Mutating a minibinder against Endonuclease III

The target was bacterial Endonuclease III, a DNA repair enzyme that removes oxidized pyrimidines. The site was a largely helical surface of aromatic and aliphatic side chains, with acidic residues along one edge.

Target sequence, possibly a single domain: MSLGWPTIAVDTHIYRVSNRTKFAMGKTVEKVEEKLLKVVPKEFKVDVHHWLILHGRYTCIARKPRCGSCIIEDLCEFKDKTEY

Starting binder, 93 residues: QLSPAEMDEYLIGLAIIAAMILRRRFARKNAGGPLSPEVEARLERILSQEEARLKREVRRGGPPEDDEDLDERIRELKRPLRKVKRAFRAVAQ

This is the structural model for those sequences.
């Protein structure tokens, strides 16, 4: 466990959303965390964890993501978008 | 289910994530310089859409009981917009 270093804990929701949107791409949770730490400003590193989990839980779900109701759909580079 | 306050926080968070995606996309092309006018215009459009959405929600709450009730509804609407504006400025740095 890091001794006071900032981290962004990456679970399956954050992993999926980060890769689908190409916000922070990685083939492991550790690689996704590394890239999130580089692209997320310091003041948002805790908040972005919460926001990405909510997005993956309620909109960008694993099966049949709700791209039709996604307010960031036009910025998302995911190739298998839905209209749901 | 998300409460109204949790829904507002989530939508603010998505607007900030959109700003970070735009910054990262622009940085891949420009090696981290300031945001382009096109990206800033996209961010401003997001802010305007969210403000319009919140104003419609205030109107759907029925007519205000008096001027103080109306002022309170306006203050609550402005709080999340100010937070989003501060976040956009931080991302644009």
């Amino acid at each position: 466990m890091s001794l006071g270093w900032p981290t962004i804990a990456v679970d399956t929701h954050i992993y999926r959303v980060s890769n689908r949107t190409k916000f922070a791409m990685g083939k492991t949770v550790e690689k996704v965390e590394e890239k999130l730490l580089k692209v997320v400003p310091k003041e948002f590193k805790v908040d972005v964890h919460h926001w990405l989990i909510l997005h993956g839980r309620y909109t960008c779900i694993a099966r049949k993501p709700r791209c039709g109701s996604c307010i960031i759909e036009d910025l998302c580079e995911f190739k298998d978008k839905t209209e749901y | 289910q998300l409460s109204p306050a949790e829904m507002d926080e989530y939508l603010i968070g998505l607007a900030i994530i959109a700003a970070m995606i735009l910054r990262r996309r622009f940085a891949r092309k420009n090696a981290g310089g300031p945001l382009s006018p096109e990206v800033e215009a996209r961010l401003e459009r997001i802010l305007s859409q969210e403000e319009a959405r919140l104003k419609r929600e205030v109107r759907r709450g029925g007519p205000p009981e008096d001027d103080e009730d109306l002022d309170e509804r306006i203050r609550e609407l402005k709080r999340p917009l100010r937070k989003v504006k501060r976040a956009f400025r931080a991302v644009a740095q």

The binder had three helices and met the site mainly through helix 1. All structures and effects on binding were computed rather than measured, and may be mistaken.

1. Mutating Tyr10 to Phe and Leu14 to Phe, both in helix 1, was expected to give a weaker binder than the start. Tyr10 had hydrogen-bonded to target His55 and Thr59, while Leu14 lay against target His55 and Ile71. No reliable complex emerged, so the missing hydroxyl and the added bulk both remained possible causes.

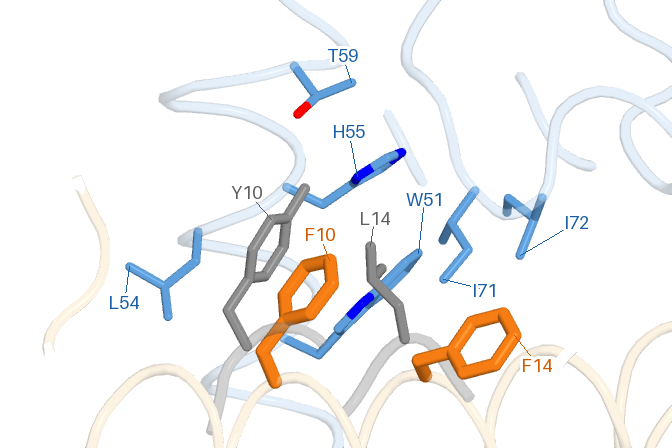
Tyr10 to Phe and Leu14 to Phe near target His55, Thr59 and Ile71, with old side chains gray, new ones orange and target residues blue. Throughout, dashed lines are the polar contacts of just the one model drawn; the text follows the consensus of the predictions, so the two can differ.

2. With Leu11 to Lys and Gly13 to Pro, the design was expected to be a weaker binder. The original residues had only grazed target Ile71 and Trp51, respectively, and the mutant could not be placed with confidence. Proline may have distorted helix 1, or lysine may have suited its nonpolar neighbor poorly.

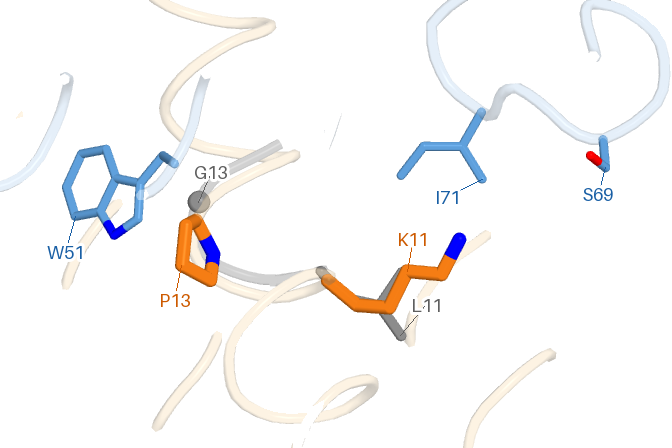
Leu11 to Lys and Gly13 to Pro near target Trp51 and Ile71.

3. Leu2 to Ile, Glu9 to Ile, Ile21 to Arg and Arg25 to Ser together made a predicted weaker binder, of uncertain placement. Leu2, in a loop, had rested on target Tyr58. In helix 1, Ile21 had met target Phe23, an unpromising partner for a charge, and Arg25 had formed a salt bridge with target Glu77 that serine could not replace.

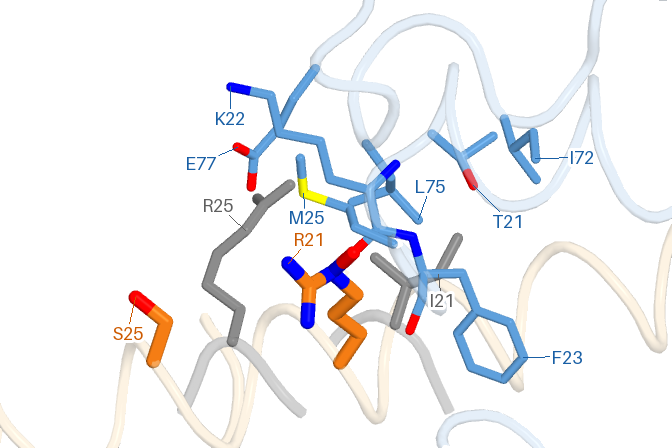
Ile21 to Arg and Arg25 to Ser near target Phe23, Leu75 and Glu77.

4. The design carrying Glu50 to Pro in helix 2 and Phe88 to Tyr in helix 3 was expected to be a stronger binder and became the running best. Neither position touched the target consistently, before or after. However, binder Leu14, Ile17 and Met20 gained packing against target Ile72, Phe23 and Val48, respectively, suggesting an indirect effect on the seating of helix 1.

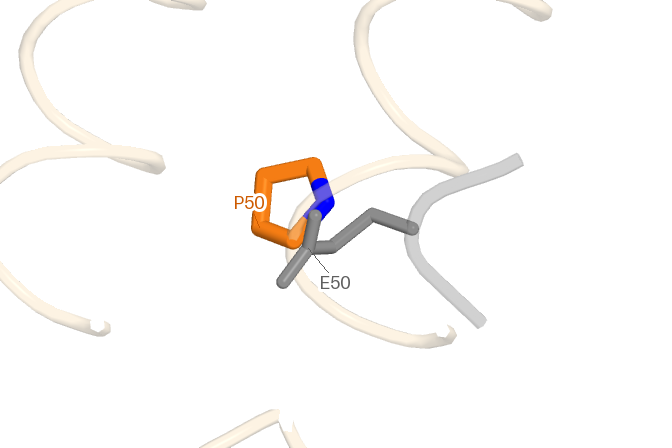
Glu50 to Pro, with no target residue near enough to draw.

5. Tyr10 to Phe and Leu22 to Phe, in helix 1, yielded an expected weaker binder. Phe22 still met target Leu75. Phe10 stayed against target Leu54 and His55 but lost both hydrogen bonds, making the absent hydroxyl a likely cause, although binder Leu14 also parted from target Ile72.

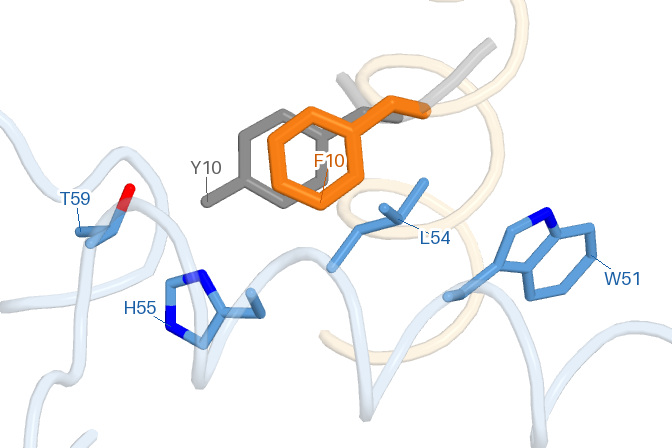
Tyr10 to Phe beside target Leu54, His55 and Thr59.

6. After Leu11 to Tyr, Ala15 to Gln and Ile21 to Leu in helix 1, plus Gln49 to Glu in helix 2, predicted binding was about the same. Tyr11 and Leu21 preserved packing against target Ile71 and Phe23, respectively, while Glu49 lost only a marginal contact. Packing elsewhere showed both gain and loss, and the mutations were not kept.

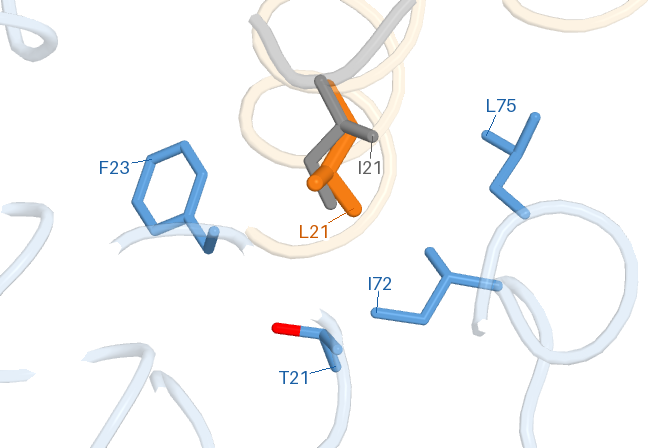
Ile21 to Leu beside target Phe23, Ile72 and Leu75.

7. Combining Glu9 to Ile, Ile21 to Met, Lys83 to Met and Val91 to Leu was expected to make a weaker binder. Met21 reached target Leu75, and Leu91, in a loop, reached target Pro41. These gains may have been outweighed when position 83 in helix 3 left target Phe44 and binder Met20 left target Val48.

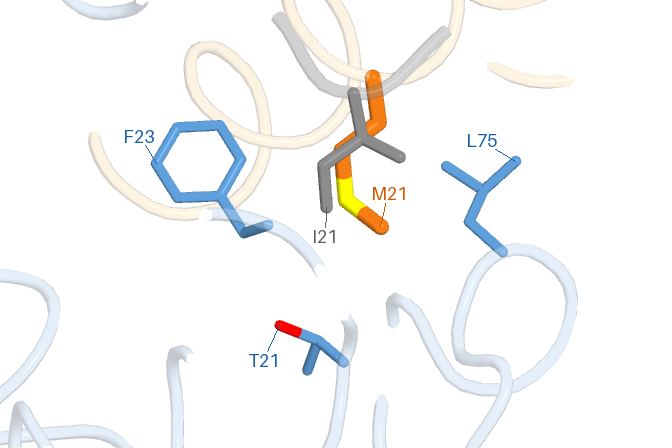
Ile21 to Met beside target Phe23 and Leu75.

8. Arg42 to Ser in helix 2 and Arg86 to Lys in helix 3 left expected binding essentially unchanged, and the running best stood. Position 42 lost its salt bridge and hydrogen bond to target Asp74, while position 86 stayed clear of the interface. New contacts, from binder Arg53 to the target Ser69 backbone and from binder Ile21 to target Leu75, may have compensated.

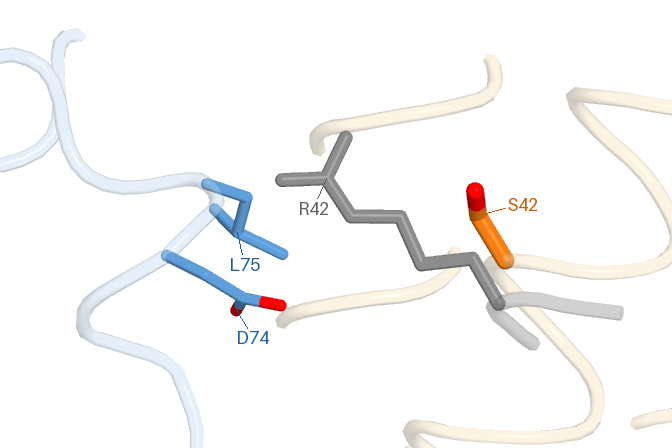
Arg42 to Ser beside target Asp74 and Leu75.

9. From Ile21 to Leu and Ala87 to Asn came a predicted weaker binder. Leu21 added target Leu75 to its contacts, but binder Ile17 and Met20 lost some packing and Arg25 lost its hydrogen bond to the target backbone. Because design 6 had tolerated Leu21, Asn87 in helix 3 may have contributed, despite making no lasting target contact.

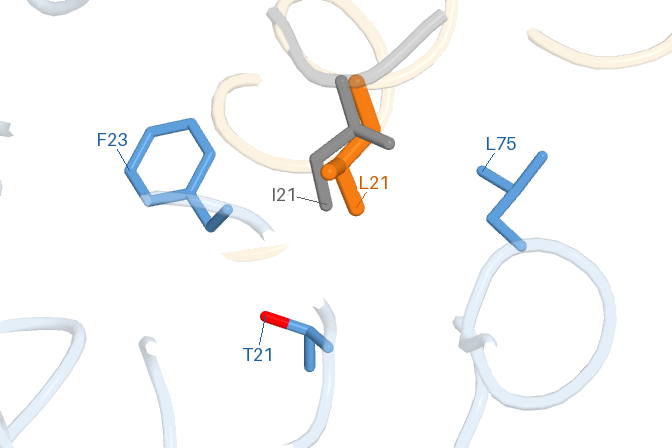
Ile21 to Leu beside target Thr21, Phe23 and Leu75.

10. The design with Gln1 to Tyr, Glu9 to Tyr, Tyr10 to Phe and Arg25 to Thr was expected to be a far weaker binder. It had no dependable bound arrangement. Gln1 and Glu9 had made little or no contact, so a plausible cause was removing both the Tyr10 hydroxyl and the Arg25 charge, polar anchors far apart on helix 1.

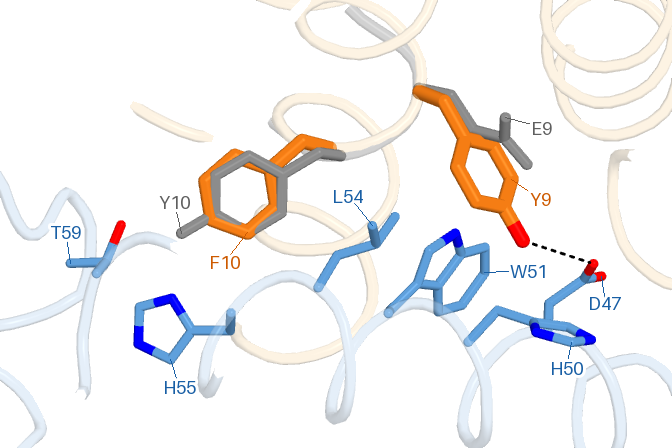
Glu9 to Tyr and Tyr10 to Phe near target Trp51, His55 and Thr59.

11. Glu9 to Trp, Ala18 to Leu and Arg25 to Leu in helix 1, with Ala90 to Gly in a loop, gave an expected far weaker binder whose placement was unresolved. Leu25 could not pair with target Glu77, and Leu18 may have crowded target Ile72 and Leu75, which alanine had merely brushed.

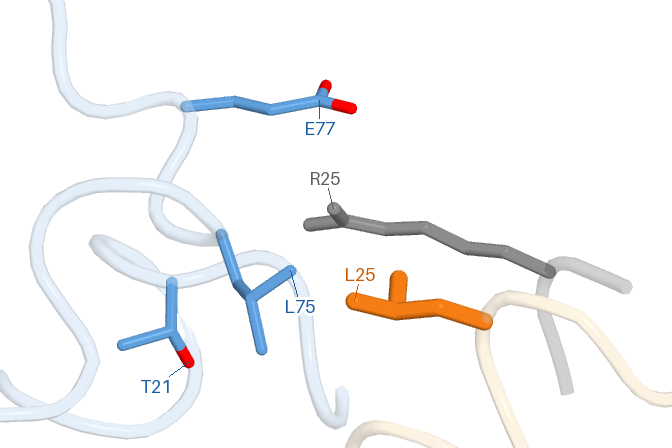
Arg25 to Leu beside target Leu75 and Glu77.

12. With Glu9 to Asn, Ile46 to Val, Pro64 to Val and Pro80 to Arg, a stronger binder was expected, and this became the running best. Asn9 remained peripheral, Val46 in helix 2 still met target Leu75, and positions 64 (loop) and 80 (helix 3) stayed off the interface. Binder Arg53 gained a hydrogen bond to the target Ser69 backbone and packing against target Ile71, but helix 1 lost some packing, so the contacts offered only a partial explanation.

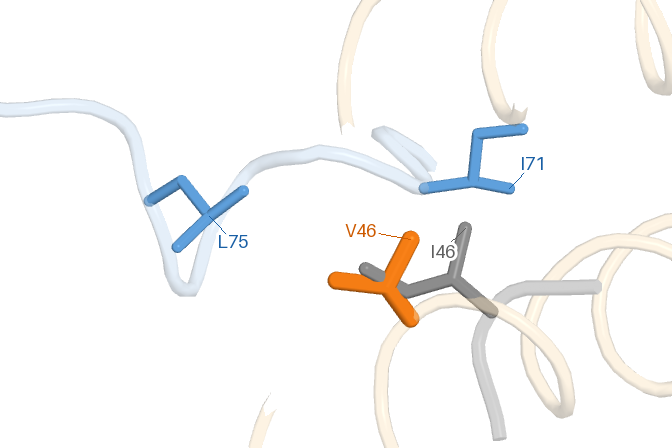
Ile46 to Val beside target Ile71 and Leu75.

13. Mutating Ile16 to Val in helix 1 and Gln49 to Arg in helix 2 produced a predicted weaker binder. Arg49 formed a salt bridge with target Asp74, but binder Arg45 lost its own. The smaller Val16 still touched target Phe44 and Trp51, yet binder Met20 and Ile21 lost contact with target Phe44 and Phe23, suggesting a looser hydrophobic center.

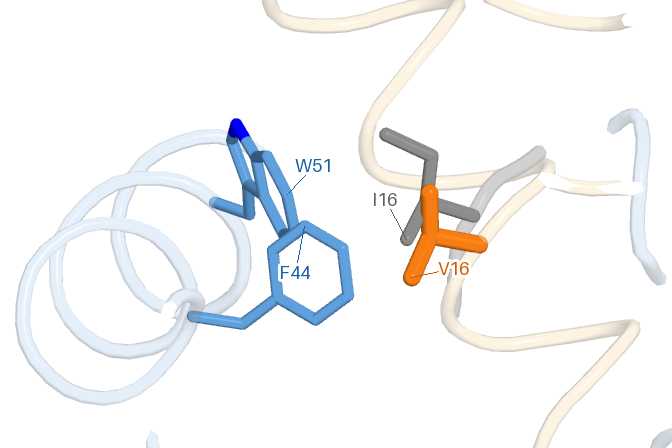
Ile16 to Val beside target Phe44 and Trp51.

14. Leu14 to Arg and Ile17 to Leu in helix 1, with Pro50 to Gln and Arg60 to Leu in helix 2, were expected to make a far weaker binder. Arg14 gave up leucine's packing against target His55 and Ile71, Leu17 no longer reached target Phe23 or Trp51, and the binder shifted. A charge and an altered side-chain shape probably disrupted this nonpolar face.

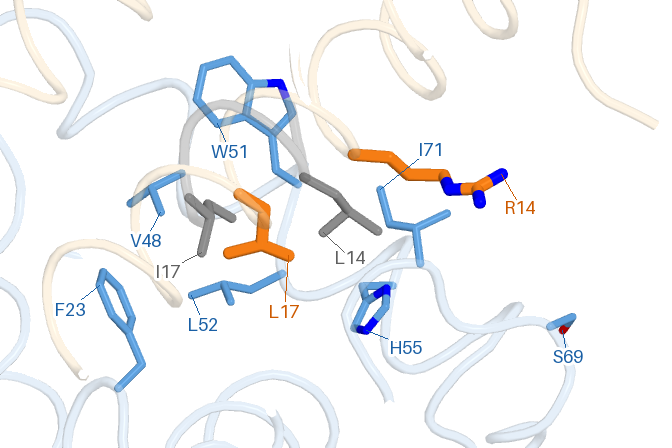
Leu14 to Arg and Ile17 to Leu near target Phe23, Trp51, His55 and Ile71.

15. For Ile16 to Lys and Arg23 to Tyr, both in helix 1, the prediction was a far weaker binder, without a trustworthy complex. Arg23 had scarcely reached target Pro41, whereas Ile16 had lain against target Phe44 and Trp51. The cost of burying lysine there seemed the likelier cause.

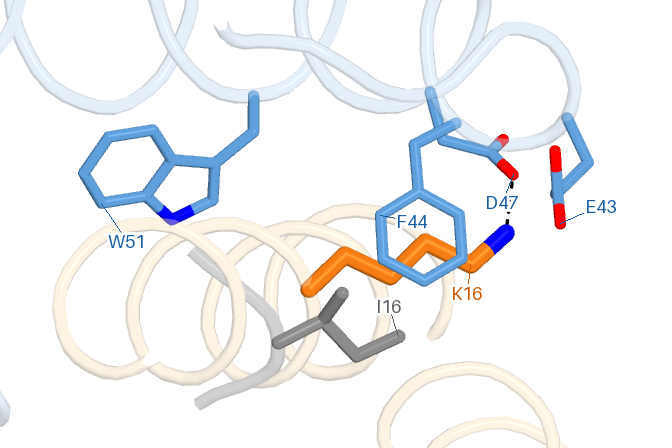
Ile16 to Lys beside target Phe44, Asp47 and Trp51.

16. The design with Ala15 to Val and Ile21 to Met in helix 1 was expected to be a stronger binder and was kept. Val15 lightly touched target Ile71, the flexible Met21 spanned target Phe23 and Leu75, and binder Leu14 replaced Ala18 against target Ile72. Broader hydrophobic coverage may have helped, although Met21 had not been sufficient in design 7.

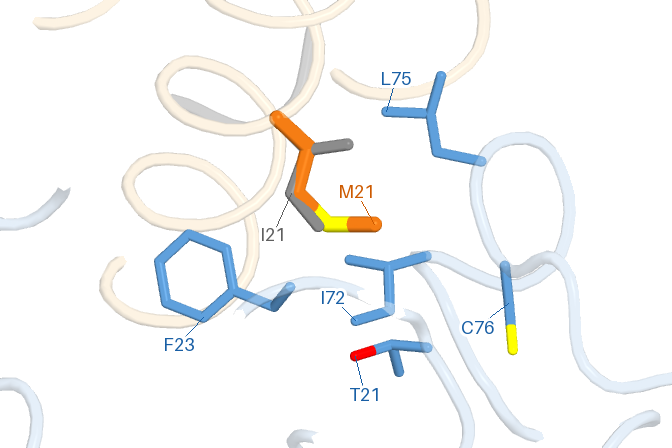
Ile21 to Met beside target Phe23, Ile72 and Leu75.

Design 16, which also carried the mutations of designs 4 and 12, was the best overall and was expected to be a far stronger binder than the start.

Final sequence: QLSPAEMDNYLIGLVIIAAMMLRRRFARKNAGGPLSPEVEARLERVLSQPEARLKREVRRGGPVEDDEDLDERIRELKRRLRKVKRAYRAVAQ

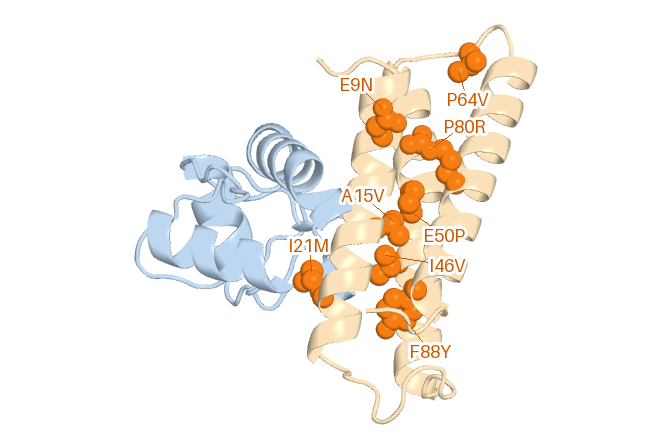
The final complex, with the target pale blue, the binder pale orange and mutated side chains as orange spheres.

The predictions favored a hydrophobic face on binder helix 1: Leu14 against target His55, Ile71 and Ile72; Ile16, Ile17 and Met20 around target Phe23, Phe44 and Trp51; and Met21 and Leu22 against target Leu75. Polar anchors flanked it, with binder Tyr10 bonding to target His55 and Thr59, Arg24 to the target Phe23 backbone, and Arg25 to target Glu77. Helix 2 added packing and arginines facing target Asp74 and Ser69, although Arg42 appeared replaceable.

No mutation was tested alone, so individual effects remained inferences. The predictions disfavored designs that removed the Tyr10 hydroxyl or the Arg25 charge, put proline at binder position 13, or introduced charges at binder positions 11, 14, 16 or 21.